The starting design was a 67-residue helical minibinder directed against an antibiotic biosynthesis monooxygenase from Streptomyces. All structures and effects on binding described here were predicted by computation, not measured.

Target sequence: MTPNQDTTLSAVAFARARRGRAAELGDLLVRLAERSRTEEGCLECRVHRDLADPDLFVCYERWASEEAVARHLAQPHVKQFMDRRMEYLQRDLDVHRLGPAGPATEPEAPGAPARPAPPPARSQT

Starting binder sequence: MSSEEIAERLLEIAEDLERQGGPTEWFGVYLRILANVLARRLREGKADSPEFRRIAEALIDLYDRAR

Here is the predicted structure of the unmutated complex.
Amino acid sequence: MTPNQDTTLSAVAFARARRGRAAELGDLLVRLAERSRTEEGCLECRVHRDLADPDLFVCYERWASEEAVARHLAQPHVKQFMDRRMEYLQRDLDVHRLGPAGPATEPEAPGAPARPAPPPARSQT
Amino acid sequence: MSSEEIAERLLEIAEDLERQGGPTEWFGVYLRILANVLARRLREGKADSPEFRRIAEALIDLYDRAR
């Protein structure tokens, strides 16, 4: 038995297209996400476009384990993307590994109110 | 390279990227993951994973060429 912690692994990647390459980059990222979602251990893989900057894409991933991510990195289609990514990217990917900000392992007790969204930043400068 | 040498090299690179600071690059994130997986398997006496070794070597090569 591998003493691997059964911790969901999350990451967000920011991908900024070269001028004139946003449509091609978007298609590549969407196709990559579609293939990734079929991989064992992929819990979530979604591509979003920034609403204010059409050259910016944000990819969110969730994986069941570090070994699932390692297997993902070994896939030929991932290697192909990584080898050619700079043809489309203005700068290299900016990736942040994410973990829970607090303890989220216990379900909320019945009857507890839904946790409200965090307060917004102050509405004044 | 043996799995031990690869894991050590991955950790060295990950620590170097962390010392440099700035935005997290995909190398730092995924190199650390690969290093953790390899180190864990070694501690547990698990068989080598040629698949993980190959991708780790490719990422190390990318880092070395980018310097």

The binder lay across target helices spanning Glu66 to Arg85 and the neighbouring strands. In its second helix, Val29, Tyr30, Ile33, Leu34 and Val37 covered a largely nonpolar target surface including Leu9, Val69, Ala70, Leu73 and Val95, while Arg40 and Arg41 formed salt bridges with target Glu66 and Glu67. The preceding binder loop met the strand at Val95, and the third helix lay against target Ala70, Arg71 and Ala74. All substitutions below were made in the binder.

Predicted binding deteriorated sharply after Trp26→Glu/Glu51→Phe. Trp26, in the loop, had rested against target Met82, Arg85, Leu93 and Val95 and hydrogen-bonded to Asp92, while Glu51, in the third helix, had touched Ala74. The variant could not be placed reliably. A carboxylate may be unwelcome near nonpolar residues and Asp92, but the two substitutions were not separated.

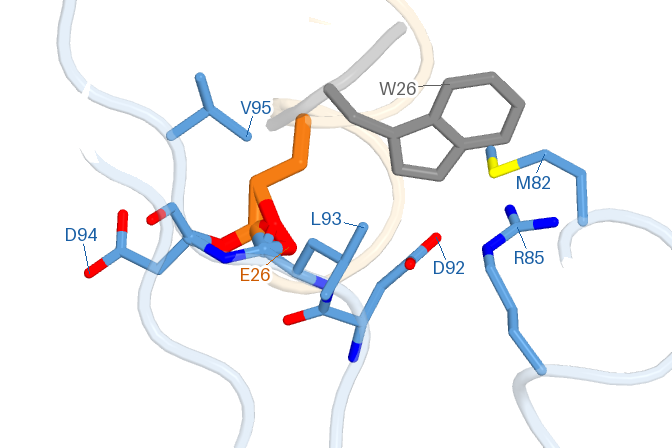
Trp26→Glu near target Met82, Arg85, Asp92 and Val95, with the old side chain gray, the new one orange and target residues blue. Throughout, dashed lines are the polar contacts of just the one model drawn; the text counts only contacts that most of the models share.

The binder bearing Arg40→Tyr/Glu44→Ala was predicted to hold the target far less well than the starting design, and its position became uncertain. Glu44, at the end of the second helix, had no persistent partner, whereas Arg40 had paired with target Glu66. Tyrosine cannot form that salt bridge, a plausible though untested cause of the decline.

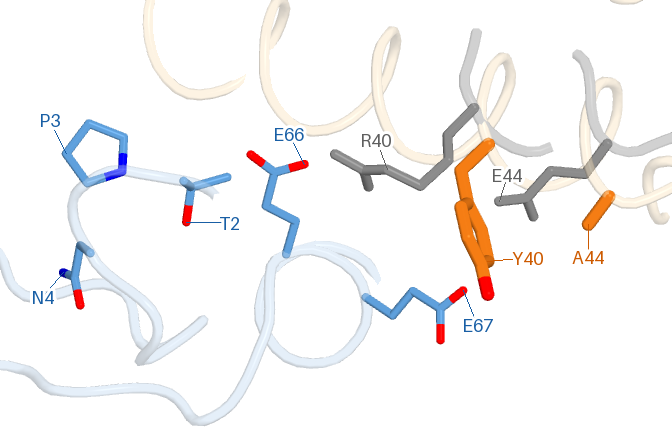
Arg40→Tyr/Glu44→Ala near target Asn4, Glu66 and Glu67.

With Glu44→Tyr/Lys46→Leu, the starting design was expected to remain the better binder. Neither Glu44 nor Lys46, in the following loop, had engaged the target consistently, yet no dependable pose emerged once both charges were replaced by greasier groups. The contacts did not explain this result.

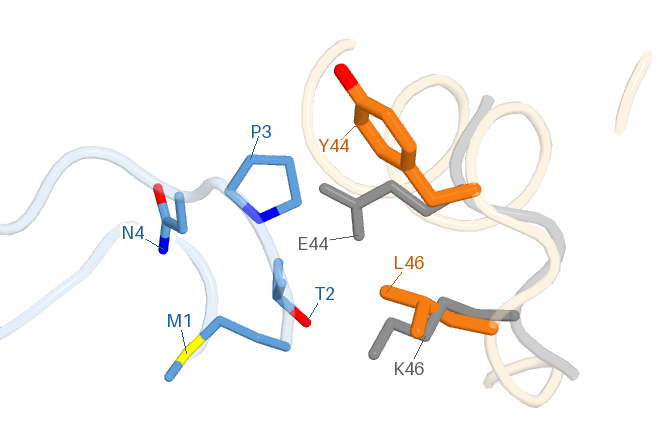
Glu44→Tyr/Lys46→Leu, laid onto the earlier pose, near target Met1 to Asn4.

The next substitution was Glu51→Gln, and the computed outcome was a decline in binding. Glutamine kept the size of the side chain that had touched target Ala74 but removed its charge, and the binding mode became unclear. The glutamate had formed no salt bridge with the target, so the cause was not evident.

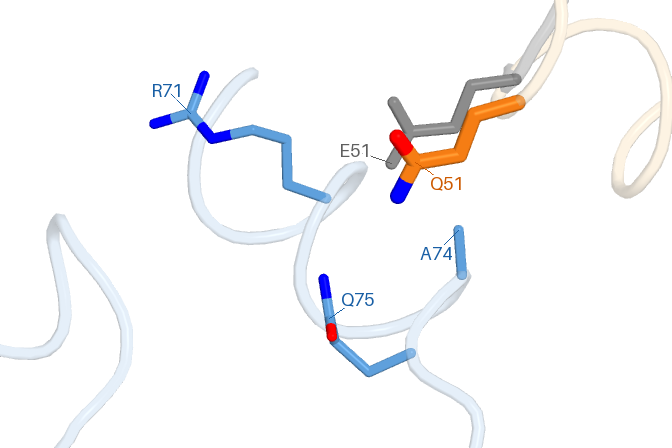
Glu51→Gln near target Arg71, Ala74 and Gln75.

Applied to the starting design, Glu44→Asp/Glu51→Ser was roughly neutral for predicted binding and was not retained. Position 44 stayed acidic and free of lasting contacts, while the short serine no longer reached target Ala74. In this pairing, at least, neither that contact nor the charge at position 51 seemed essential.

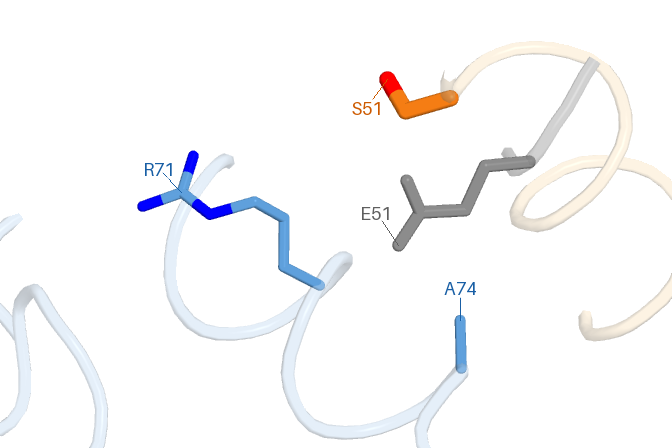
Glu51→Ser near target Arg71 and Ala74.

Modelled binding improved after Trp26→Leu, which was carried forward. The smaller leucine only grazed target Asp92, Leu93 and Val95, giving up the broad contact and hydrogen bond of the indole. Binder Phe27 and Tyr30 now met target Met82, and Val29 reached His96, although Tyr30 left Val69 and binder Thr24 lost its backbone hydrogen bond to Val95. Removing bulk may have let the neighbouring aromatic rings settle against Met82.

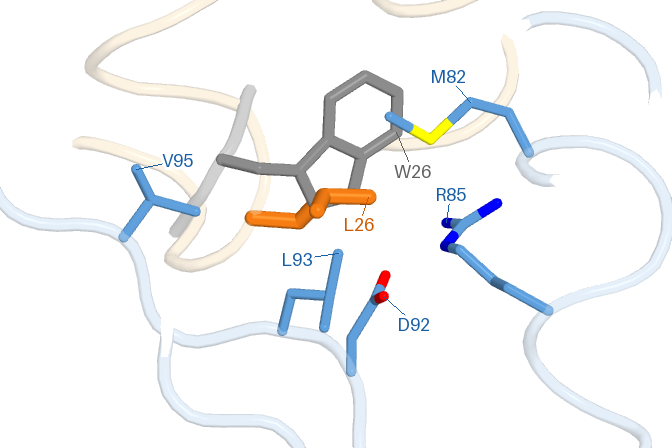
Trp26→Leu near target Met82, Arg85, Asp92, Leu93 and Val95.

The variant carrying Phe27→Asp/Leu34→Met was expected to bind much more weakly than the best design so far. Phe27, in the loop, had covered target Met82 and Arg85, and Leu34, in the second helix, had covered Ala70 and Leu73. No clear pose remained. Aspartate is a poor substitute for a ring beside methionine, but the more flexible Met34 may also have contributed.

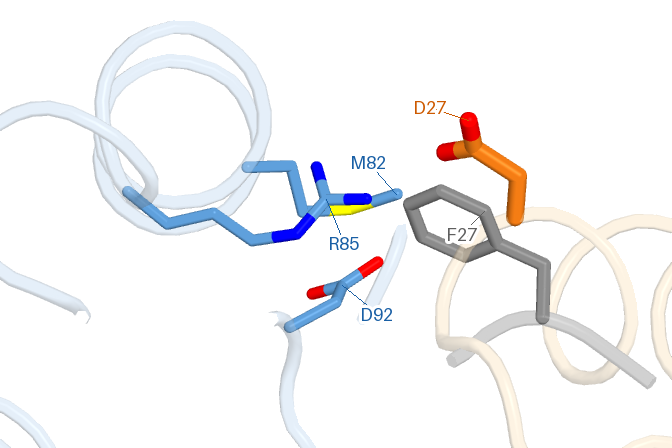
Phe27→Asp near target Met82, Arg85 and Asp92.

Given Glu25→Trp, the best design so far stayed well ahead in predicted binding. The loop glutamate had merely brushed target Leu93, Asp94 and Val95, and with tryptophan the binder found no well-defined placement. A bulky ring may have crowded this edge of the site, though such light contacts offered little evidence.

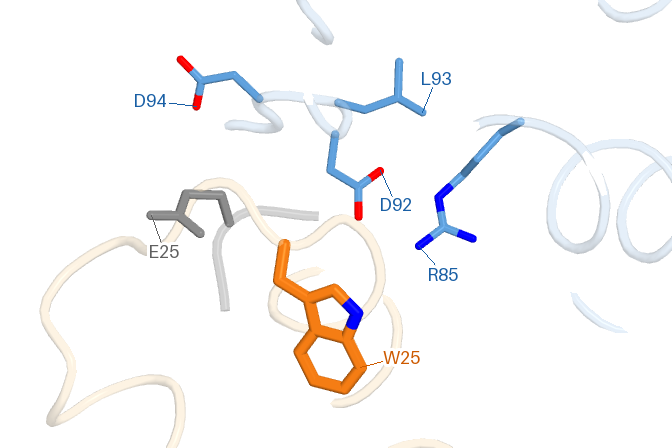
Glu25→Trp near target Arg85, Asp92, Leu93 and Asp94.

Leu62→Glu was then introduced in the third helix, and the result was a large decline in computed binding. Leucine had leaned on target Met82, whereas glutamate only skimmed Arg85, and the pose shifted. Binder Phe27 lost Met82 and Arg85, and Glu25 came close to the like-charged target Asp92. Leu26 took up contact with Met82 and the Thr24 hydrogen bond returned, evidently without compensating. Position 62 appeared to need a side chain able to cover nonpolar surface.

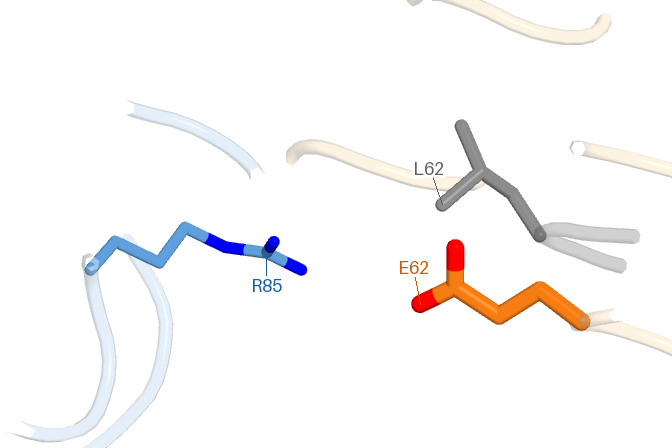
Leu62→Glu near target Arg85, with the old binder laid onto the new pose.

When made in the best design so far, Ala58→Ile disfavored binding in the prediction. Both residues touched target Ala74 from the third helix, so the extra bulk brought no new partner. Meanwhile binder Val29 lost His96, Tyr30 lost Val95, and the salt bridge from binder Asp61 to target Lys79 disappeared. The branched side chain may have propped apart closely fitting helices.

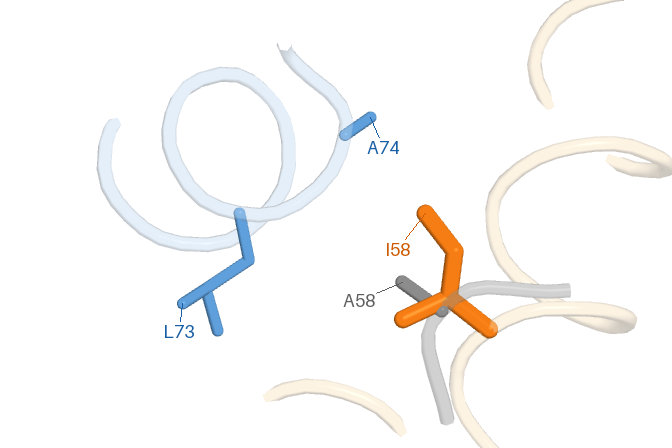
Ala58→Ile near target Leu73 and Ala74.

Binding was predicted to improve after Leu62→Tyr, and this variant became the best design so far. Tyrosine kept the contact with target Met82, extended to Leu73 and Lys79, and hydrogen-bonded to the backbone of Leu73. A long ring with a polar tip seemed to suit this spot, enough to outweigh binder Val29 losing touch with target His96 and Arg97.

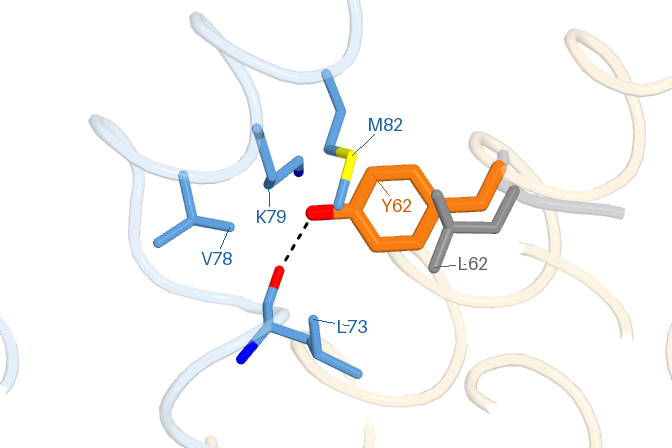
Leu62→Tyr near target Leu73, Val78, Lys79 and Met82.

The binder bearing Glu15→Ala/Ala39→Leu was computed to bind better than the best design so far, and both substitutions were kept. Neither position, in the first and second helices respectively, had a lasting target contact before or after. Better helix formation or internal packing was conceivable, but the interface offered no explanation and neither substitution could be credited alone.

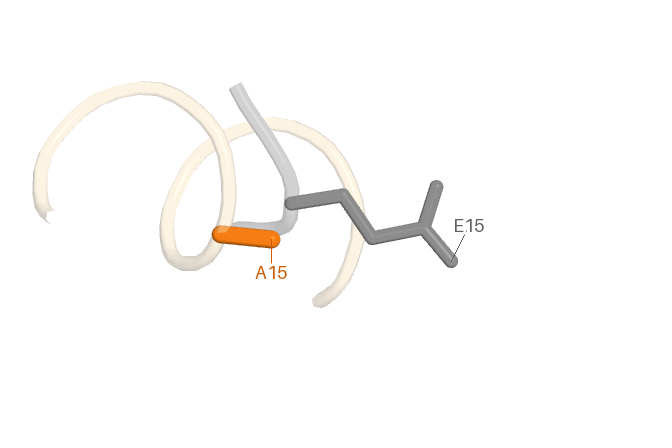
Glu15→Ala, with no target residue close enough to be drawn.

With Tyr62→Val, the best design so far was expected to remain the stronger binder by a wide margin. Valine lost the hydrogen bond and the contacts with target Leu73, Lys79 and Met82. Binder Asp61 also parted from Lys79, and Tyr30 from Val95, although Leu26 gained Met82 and Arg85 and Thr24 regained its hydrogen bond. Position 62 apparently required reach as well as nonpolar character.

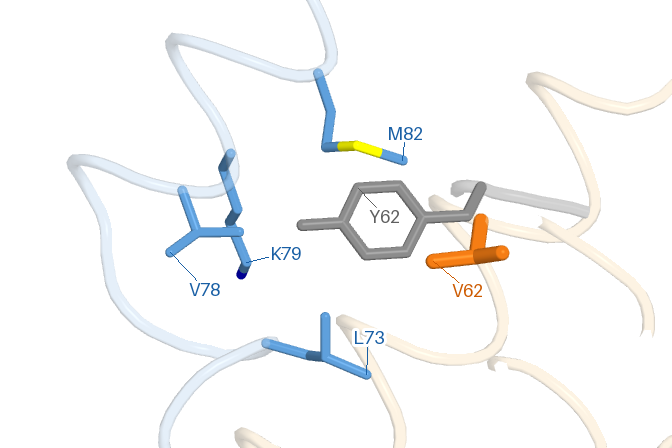
Tyr62→Val near target Leu73, Val78, Lys79 and Met82.

Arg54→Gln was made next, with essentially no change in modelled binding, and was not adopted. Both side chains made only glancing contact with target Ala74 from the third helix, suggesting that the positive charge contributed little at this peripheral position.

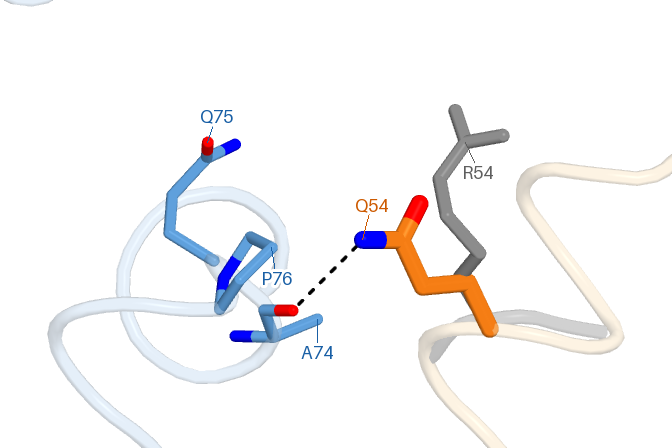
Arg54→Gln near target Ala74, Gln75 and Pro76.

Applied to the best design so far, Tyr30→Phe strongly disfavored predicted binding, leaving the pose unresolved. The tyrosine, in the second helix, had nestled among target Leu73, Met82 and Val95 while hydrogen-bonding to target Glu61. Because phenylalanine lacks only the hydroxyl, that bond probably anchored the ring and satisfied a carboxylate in nonpolar surroundings.

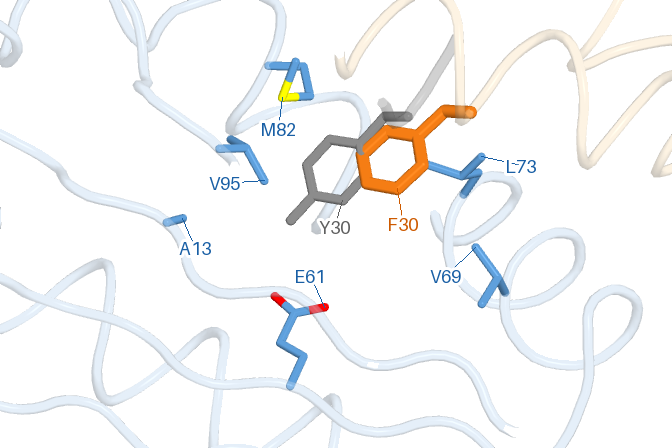
Tyr30→Phe near target Glu61, Leu73, Met82 and Val95.

Computed binding deteriorated greatly after Leu34→Glu. Leucine had sat against target Ala70 and Leu73, and with glutamate no credible pose was obtained. Burying a charge on this nonpolar patch, near the acidic target Glu66 and Glu67, was probably costly.

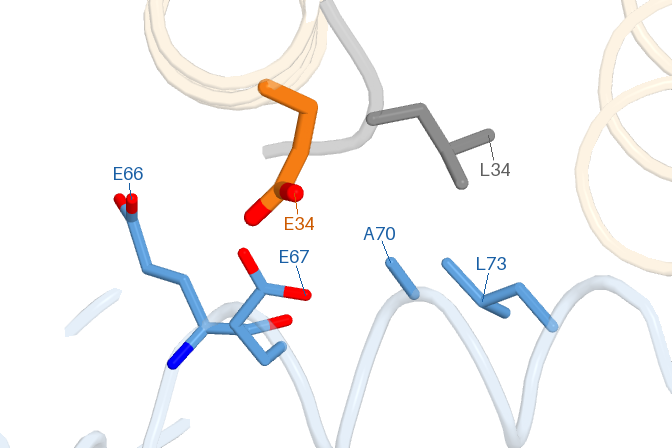
Leu34→Glu, laid onto the earlier pose, near target Glu66, Glu67, Ala70 and Leu73.

The best design overall carried Glu15→Ala/Trp26→Leu/Ala39→Leu/Leu62→Tyr. It had a confidently modelled interface and was predicted to bind far better than the starting design.

Final binder sequence: MSSEEIAERLLEIAADLERQGGPTELFGVYLRILANVLLRRLREGKADSPEFRRIAEALIDYYDRAR

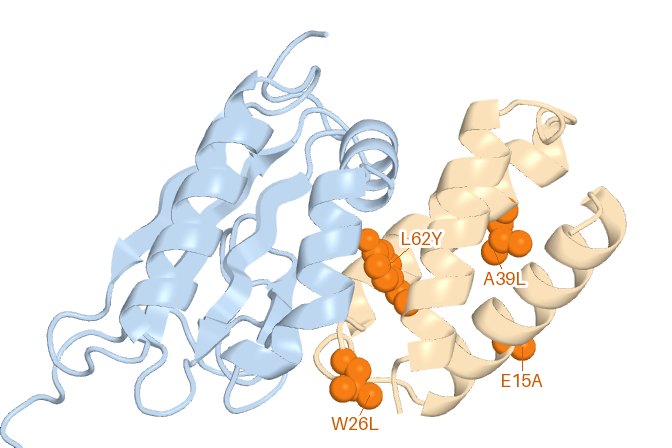
The final complex, with the target pale blue, the binder pale orange and side chains that differ from the start as orange spheres.

Overall, the predictions favored nonpolar coverage of target Ala70, Leu73, Met82 and Val95, supplied by binder residues including Phe27, Val29, Tyr30 and Leu34. They favored tyrosine at binder positions 30 and 62, with hydrogen bonds to target Glu61 and the Leu73 backbone, respectively. Leucine was preferred to tryptophan at position 26, and alanine to isoleucine at position 58. Salt bridges bordered this core, from binder Arg40, Arg41, Asp61 and Arg65 to target Glu66, Glu67, Lys79 and Asp83, although none was tested alone. The predictions argued against acidic residues at binder positions 34 and 62, a short side chain at 62, added bulk at 25 and 58, and removal of the Tyr30 hydroxyl.